# A nanobody against a Pseudoalteromonas YqcC-like domain-containing protein

Target sequence: MIAALLIELEATMKASGLWAKNPPKAEAFMSAAPFCYDTMPFENWLQYVFIERVQQLLASNQALPTGASISPMAEQMIPKHAAVISIIKKIDKAMS

Starting nanobody (both chains are numbered sequentially, with no antibody scheme): QVQLVESGGGLVQAGDSLRVSCAGSGFIFRLYNLGWFRQAPGKEREFVASITTDGRTNYADSVRGRFTISRDNAESMMYLQMNSLKPEDTAVYYCAAINPFALTERERRNARYWGQGTQVTVSS

Predicted complex (target, then binder):
Amino acid sequence: MIAALLIELEATMKASGLWAKNPPKAEAFMSAAPFCYDTMPFENWLQYVFIERVQQLLASNQALPTGASISPMAEQMIPKHAAVISIIKKIDKAMS
Amino acid sequence: QVQLVESGGGLVQAGDSLRVSCAGSGFIFRLYNLGWFRQAPGKEREFVASITTDGRTNYADSVRGRFTISRDNAESMMYLQMNSLKPEDTAVYYCAAINPFALTERERRNARYWGQGTQVTVSS
């Protein structure tokens, strides 16, 4: 379920021009803030932090985070990307 | 700088109600899961209640039905309404702000911020 949503999220981010070629600087990943909001753009967090980490948890059969909601931030930061936001809302529900 | 300040603690009698508050500053309040924890003398800090960014709540069994957690993102405030208080609820109550995406030990260590606590004492 969530694995398929991550595949769809990546594909849709690529089609929407949100998929970066290069990661942010290494120190950006040291942020303790949700979404790394102080060190990287939201789409970088989706690509290099969220997708990567959830895939790692799934591969190691570990529990996913609960009580997390991504779509309000997506609506704020990438409001013109309705297709990506739609997938993120499904991810929010699956992780609730 | 991240700050959490609890207030509203005090001395009450068993059966009374009390509302404690937590004011947050120095961070984007609406992005954090929030929680109340408590610590009685000589005991480990224990979970009391939590509320997610979208308002879903969870409670320790010992307080379920008596305590209600809430948040006001516009005012950067979290509350704990404590009804039907018992002497065993006596503790220092701490608010916490928690990065909901902190999964590694480093992230959890850096992603949880604590207030200084407010004393709640329930006499029998």

All structures here are modelled, so every binding effect is a prediction, not a measurement.

## CDR1 and CDR3 contacts

Is the binder predicted to bind better with I28M, P100D and R106S? Its Ile28 lies against target Tyr37 and hydrogen-bonds to it through the backbone. Pro100 rests on target Pro34 and Ala68, and Arg106 grazes target Met30.

Result: No, far worse, and the starting design remains the current lead. The mutant has no reliable placement. Putting a charge on a nonpolar patch with Asp100 may be costly, but the three changes cannot be separated.

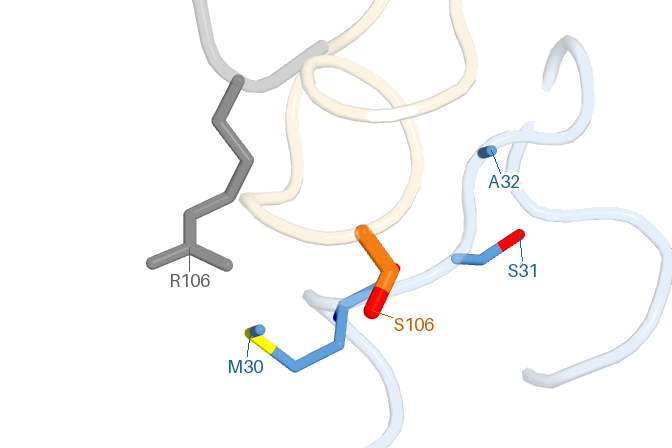
R106S near target Met30, Ser31 and Ala32, overlaid on the earlier pose, with the old side chain gray, the new one orange and target residues blue. Only one of the repeated predictions is pictured each time, with dashes for its possible hydrogen bonds; the text counts only contacts that most of the models share.

Do N99I, L103K and N110M lose or gain predicted affinity? Binder Asn99 hydrogen-bonds to the backbone of target Ala32 and touches Pro34. Leu103 meets target Arg53, Leu57 and Pro65, while Asn110 skims Ala32.

Result: They lose a great deal, leaving no trustworthy pose. Isoleucine cannot make a side-chain hydrogen bond, and lysine would bring positive charge near target Arg53. Either could contribute.

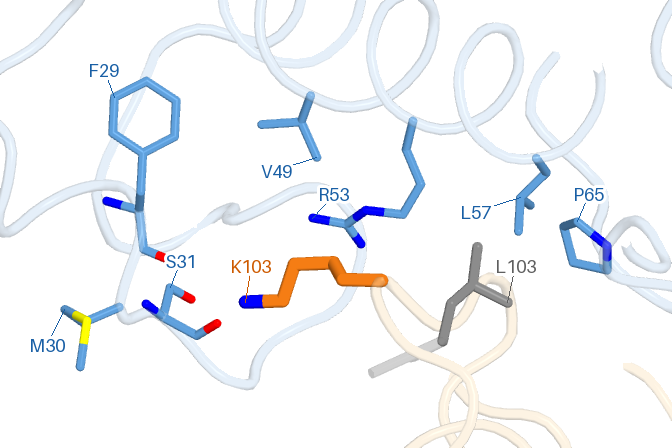
L103K overlaid on the earlier pose, near target Val49, Arg53, Leu57 and Pro65.

## CDR2 and the interface edges

Is the D54S mutant expected to bind worse? Binder Asp54, in CDR2, only brushes target Ser69.

Result: Yes, worse. The smaller, neutral serine brushes target Gly67 instead. Such faint contacts do not explain the loss.

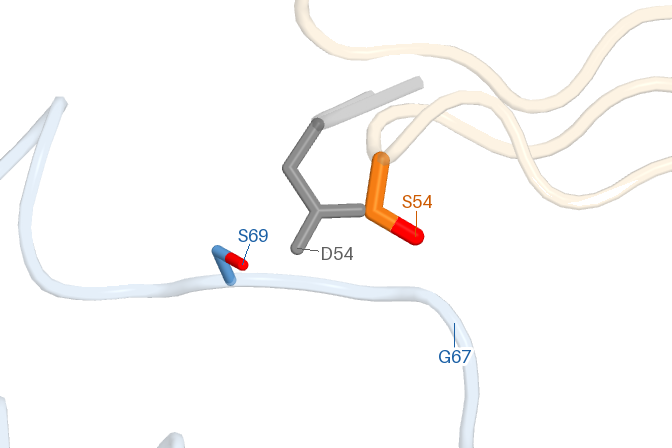
D54S beside target Gly67 and Ser69.

Would a mutant with D54S, N99D and A111N outcompete the current lead in the model? Binder Asp54 sits at the edge of target Ser69, Asn99 bonds to the target's Ala32 backbone, and Ala111 just reaches Ala32.

Result: No, it would plausibly lose, and its position is uncertain. Aspartate lacks asparagine's hydrogen-bond donor, but D54S is already unfavorable alone, so Asp99 cannot be singled out.

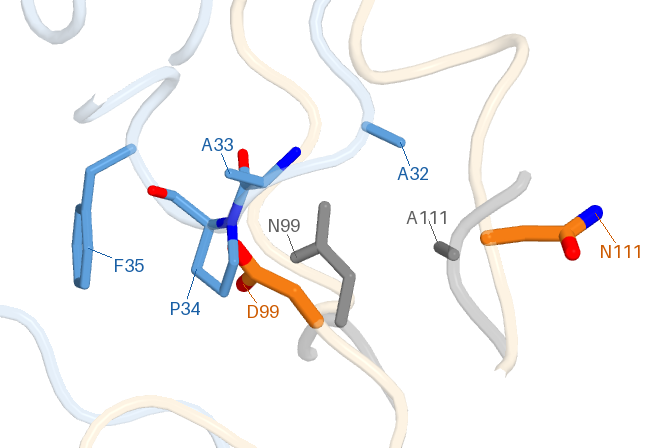
N99D and A111N overlaid on the earlier pose, beside target Ala32, Ala33, Pro34 and Phe35.

Would F27M, E107D and Y113N loosen the modelled grip? Binder Phe27 in CDR1 grazes target Tyr37. In CDR3, Glu107 has no lasting target contact and Tyr113 grazes target Ala32.

Result: No, the grip tightens, and this mutant becomes the current lead. Met27 still only grazes Tyr37, and neither Asp107 nor Asn113 holds a contact, but the pose shifts. Binder Tyr32 now packs against and hydrogen-bonds to target Tyr37, and Arg30 leans on target Gln76. Binder Leu31 leaves target Pro34 and Phe35, and Thr52 leaves Gly67. The benefit probably comes from this reseating, with no single change shown to cause it.

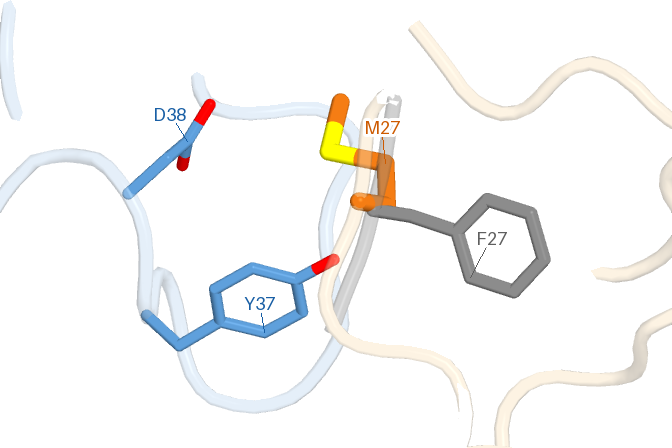
F27M near target Tyr37 and Asp38, with the old binder overlaid on the new pose.

## The CDR3 tip

Does P100R improve predicted binding? In the current lead, Pro100 nestles against target Pro34 and Phe35.

Result: No, binding is far worse, with no dependable pose. A long, charged arginine probably suits these nonpolar rings poorly, and the loop may also miss proline's rigidity.

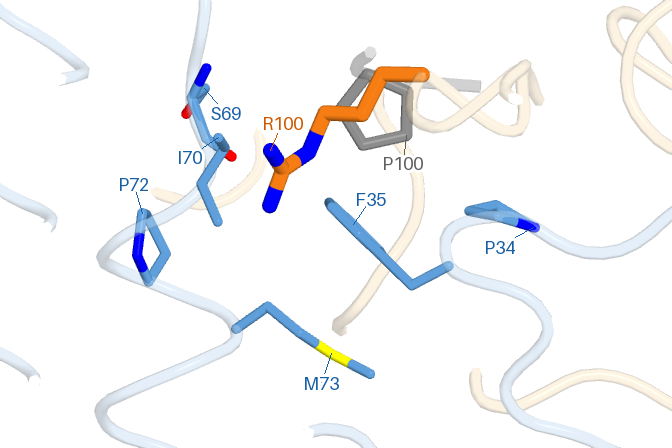
P100R overlaid on the earlier pose, near target Pro34, Phe35, Ile70 and Met73.

Does F101Y lose or gain computed affinity? Binder Phe101 fills a pocket formed by target Phe35, Trp45, Phe50, Pro65, Ala68, Ile70 and Met95.

Result: It loses heavily, and the model cannot place it with confidence. Tyrosine adds only a hydroxyl, which suggests that this hydrophobic pocket has no room or no partner for one.

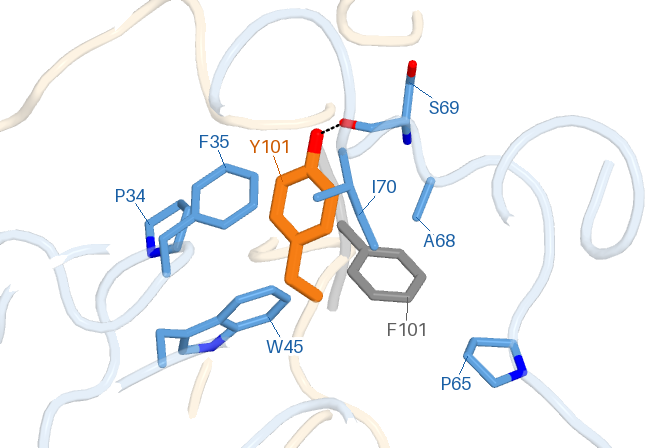
F101Y among target Phe35, Trp45, Pro65, Ala68 and Ile70.

## CDR1 and the neighboring CDR3 side chains

Are L31V, Y32G and R108P predicted to weaken binding? Binder Leu31 touches target Met73, and Tyr32 lies against target Pro34 and Tyr37, hydrogen-bonding to the latter. Arg108 sits near the like-charged target Arg53.

Result: Yes, greatly, and no convincing pose remains. Any relief of charge repulsion may be outweighed by trimming two CDR1 contacts or by proline constraining CDR3.

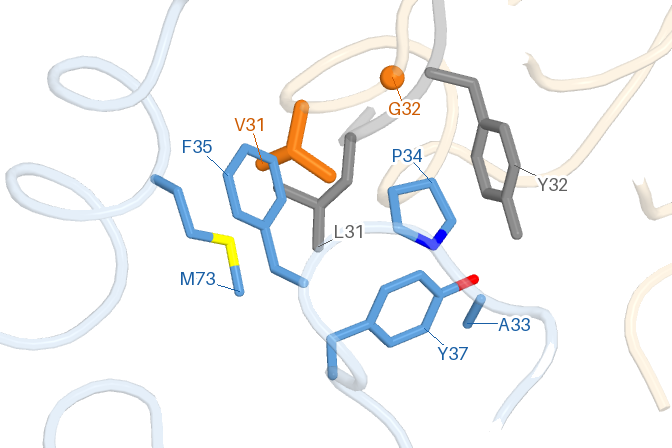
L31V and Y32G near target Pro34, Phe35, Tyr37 and Met73.

Would Y32L alone be expected to outcompete the current lead? It replaces the binder ring that spans target Pro34 and Tyr37.

Result: No, it would plausibly lose by a wide margin, and its placement is unresolved. Leucine is hydrophobic but offers neither a flat ring nor a hydroxyl, and either absence could matter.

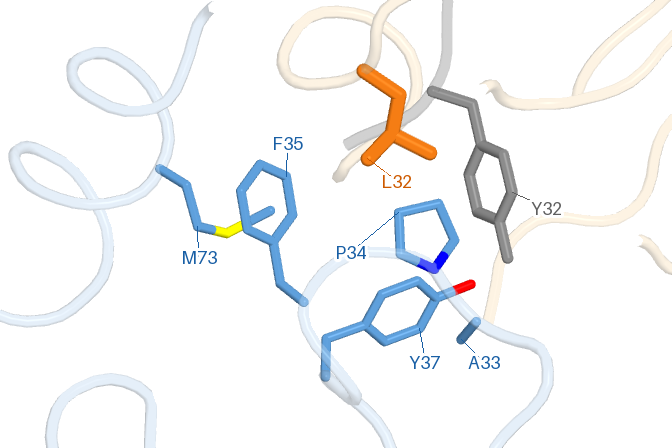
Y32L near target Pro34, Phe35 and Tyr37.

Would R30K, L103A and R106Y cost the binder its predicted grip? Its Arg30 rests on target Gln76 and Arg106 on target Met30. Leu103 covers target Val49, Phe50, Arg53 and Pro65.

Result: Yes, the grip loosens sharply, with no settled pose. Alanine would leave much of the Leu103 patch uncovered, though the arginine replacements may share the cost.

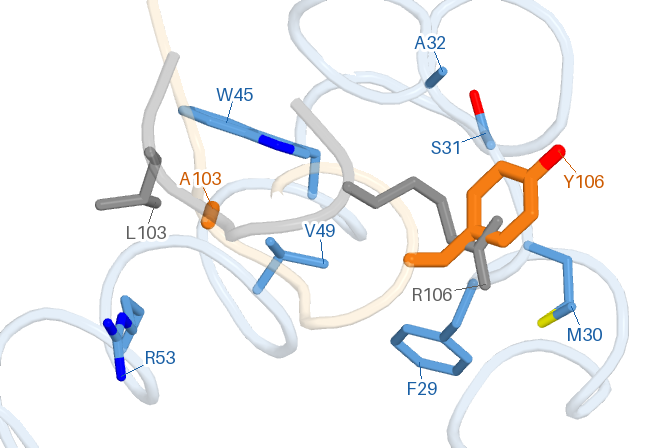
L103A and R106Y near target Met30, Trp45, Val49 and Arg53.

Is modelled binding better with I28L, Y32D and F101L? Binder Ile28 and Tyr32 both hold target Tyr37, while Phe101 occupies the pocket at target Trp45.

Result: No, far worse, and the model finds no credible placement. Two aromatic contacts go at once: aspartate would put charge beside target Pro34, and leucine may underfill the pocket.

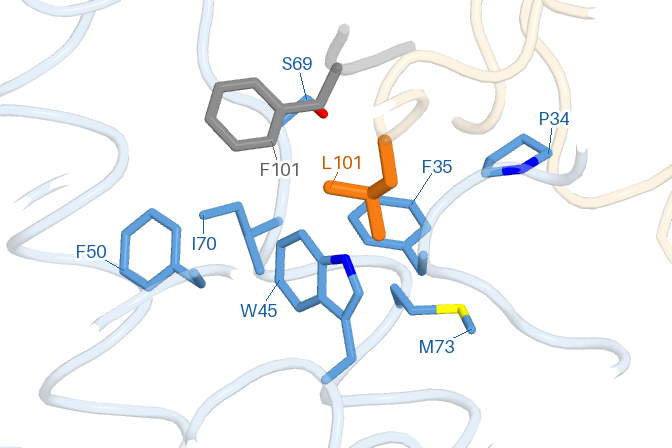
F101L overlaid on the earlier pose, among target Phe35, Trp45, Phe50 and Ile70.

Do I28T, N99D and F101L lose or gain predicted affinity? Binder Ile28 lies on target Tyr37, Asn99 on target Pro34, and Phe101 in its pocket.

Result: They lose a lot, again without a reliable pose. Binder Tyr32 is kept this time, so underfilling the pocket remains a plausible cause, as does added polarity at 28 and 99.

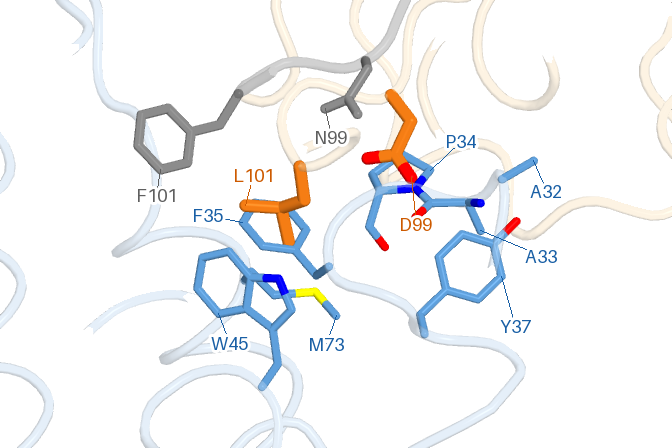
F101L and N99D overlaid on the earlier pose, near target Ala32, Pro34, Phe35 and Trp45.

Is the mutant with I28F, Y32L and L103Y expected to bind worse? Binder Ile28 and Tyr32 contact target Tyr37, and Leu103 covers the target patch around Val49.

Result: Yes, worse, in a shifted pose. Phe28 reaches target Tyr37 and Met73, Leu32 meets Pro34 and Phe35, and Tyr103 keeps no stable contact. New hydrogen bonds link binder Val2 to target Tyr37 and Asn33 to Gly67, and Leu31 replaces Arg30 against Gln76. However, binder Pro100 leaves target Pro34 and Phe101 leaves Ala68. The loss is milder than with Y32L alone, so the accompanying changes may partly compensate.

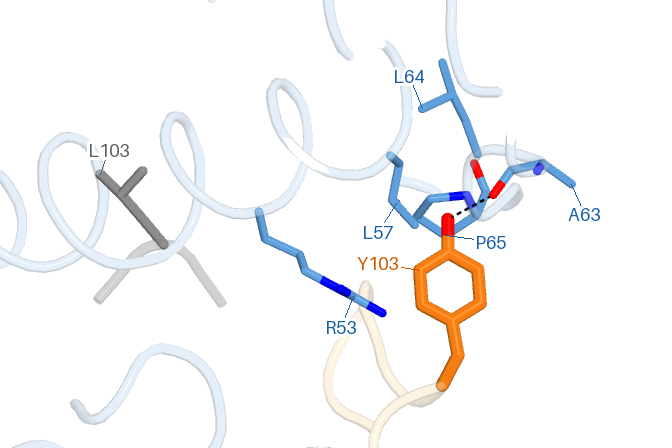
L103Y near target Arg53, Leu57 and Pro65, with the old binder overlaid on the new pose.

## CDR1 around target Tyr37

Would M27L outcompete the current lead in the model? Binder Met27 makes only a glancing contact with target Tyr37.

Result: No, it would plausibly lose. Leu27 makes the same light contact, but binder Tyr32 loses both its packing and its hydrogen bond with Tyr37. Position 27 may act indirectly, with flexible methionine seating CDR1 better than branched leucine.

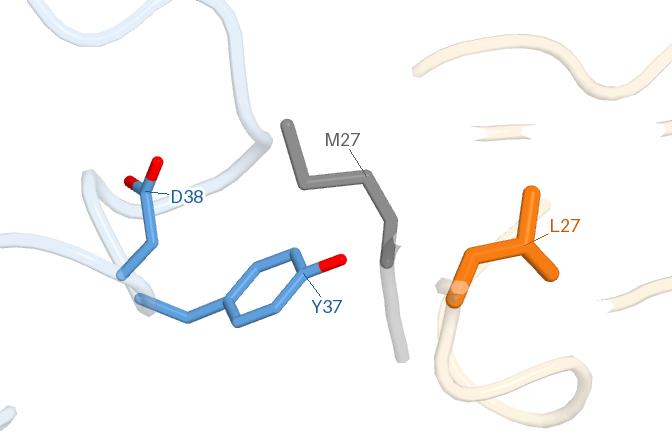
M27L beside target Tyr37 and Asp38.

Would Y32F loosen the predicted grip? Binder Tyr32 sets its ring against target Pro34 and Tyr37 and forms a hydrogen bond with Tyr37.

Result: Yes, greatly, leaving the pose in doubt. Only the hydroxyl is removed, so its hydrogen bonding probably matters here and a ring alone seems insufficient.

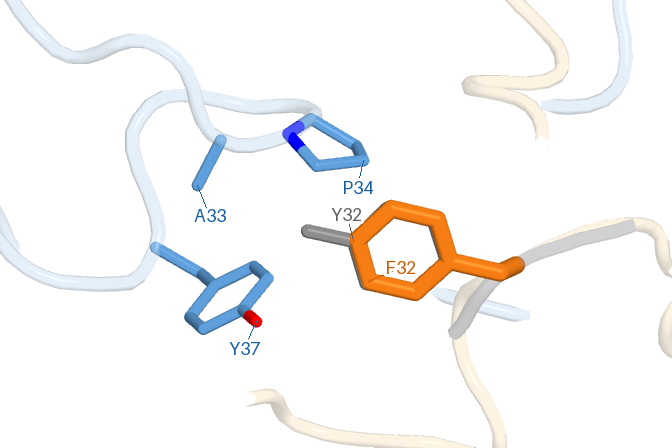
Y32F overlaid on the earlier pose, beside target Ala33, Pro34 and Tyr37.

Does L31F make for better predicted binding? In the current lead, Leu31 packs only against target Met73.

Result: Yes, better, and this mutant becomes the current lead. Phe31 keeps Met73 and adds target Tyr37 and Met77, although binder Arg30 stops packing against Gln76. The larger ring likely covers more of this hydrophobic surface.

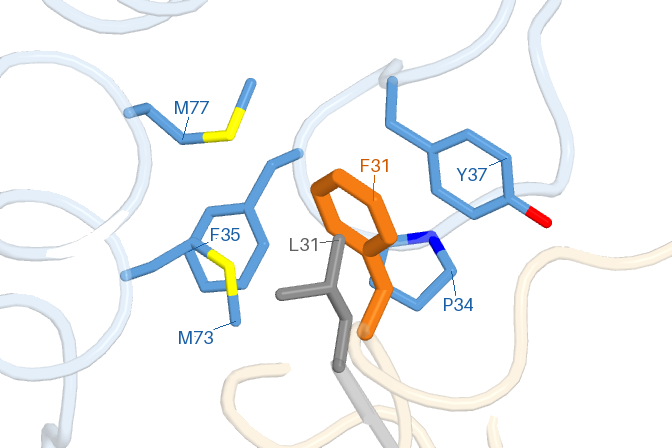
L31F among target Tyr37, Met73 and Met77.

## The whole interface

The best design carries F27M, L31F, E107D and Y113N. It is predicted to bind far better than the starting nanobody, with moderate confidence in its interface.

Final sequence: QVQLVESGGGLVQAGDSLRVSCAGSGMIFRFYNLGWFRQAPGKEREFVASITTDGRTNYADSVRGRFTISRDNAESMMYLQMNSLKPEDTAVYYCAAINPFALTERDRRNARNWGQGTQVTVSS

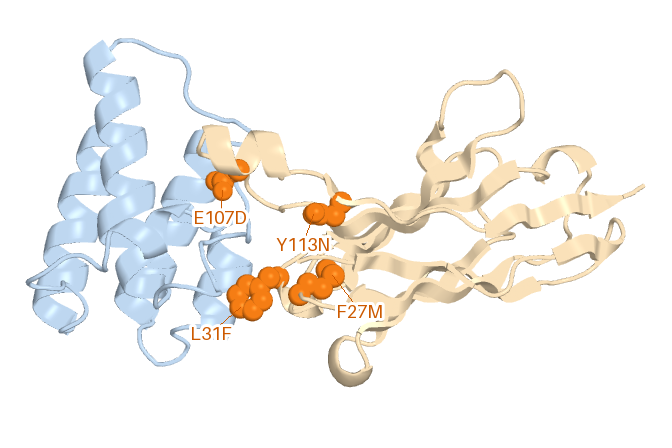
The final complex, with the target pale blue, the binder pale orange and the side chains that differ from the start as orange spheres.

The predictions favor a hydrophobic CDR3 tip, with binder Phe101 in the target's Trp45 pocket and compact Pro100 on target Pro34 and Phe35. Leu103 suits the patch at target Val49 and Phe50, though it is never changed alone.

In CDR1, they favor phenylalanine at 31 against target Tyr37, Met73 and Met77, and tyrosine at 32 against target Pro34 and Tyr37. Binder Ile28 and Arg30 add hydrogen bonds to target Tyr37 and Gln76. At the edges, methionine is preferred to leucine at binder position 27, and aspartate to serine at 54.

The predictions argue against charge at binder position 100, a hydroxyl at 101 and removal of the hydroxyl at 32. Smaller side chains at 101 and 103 also look unfavorable, though that evidence comes only from combined changes.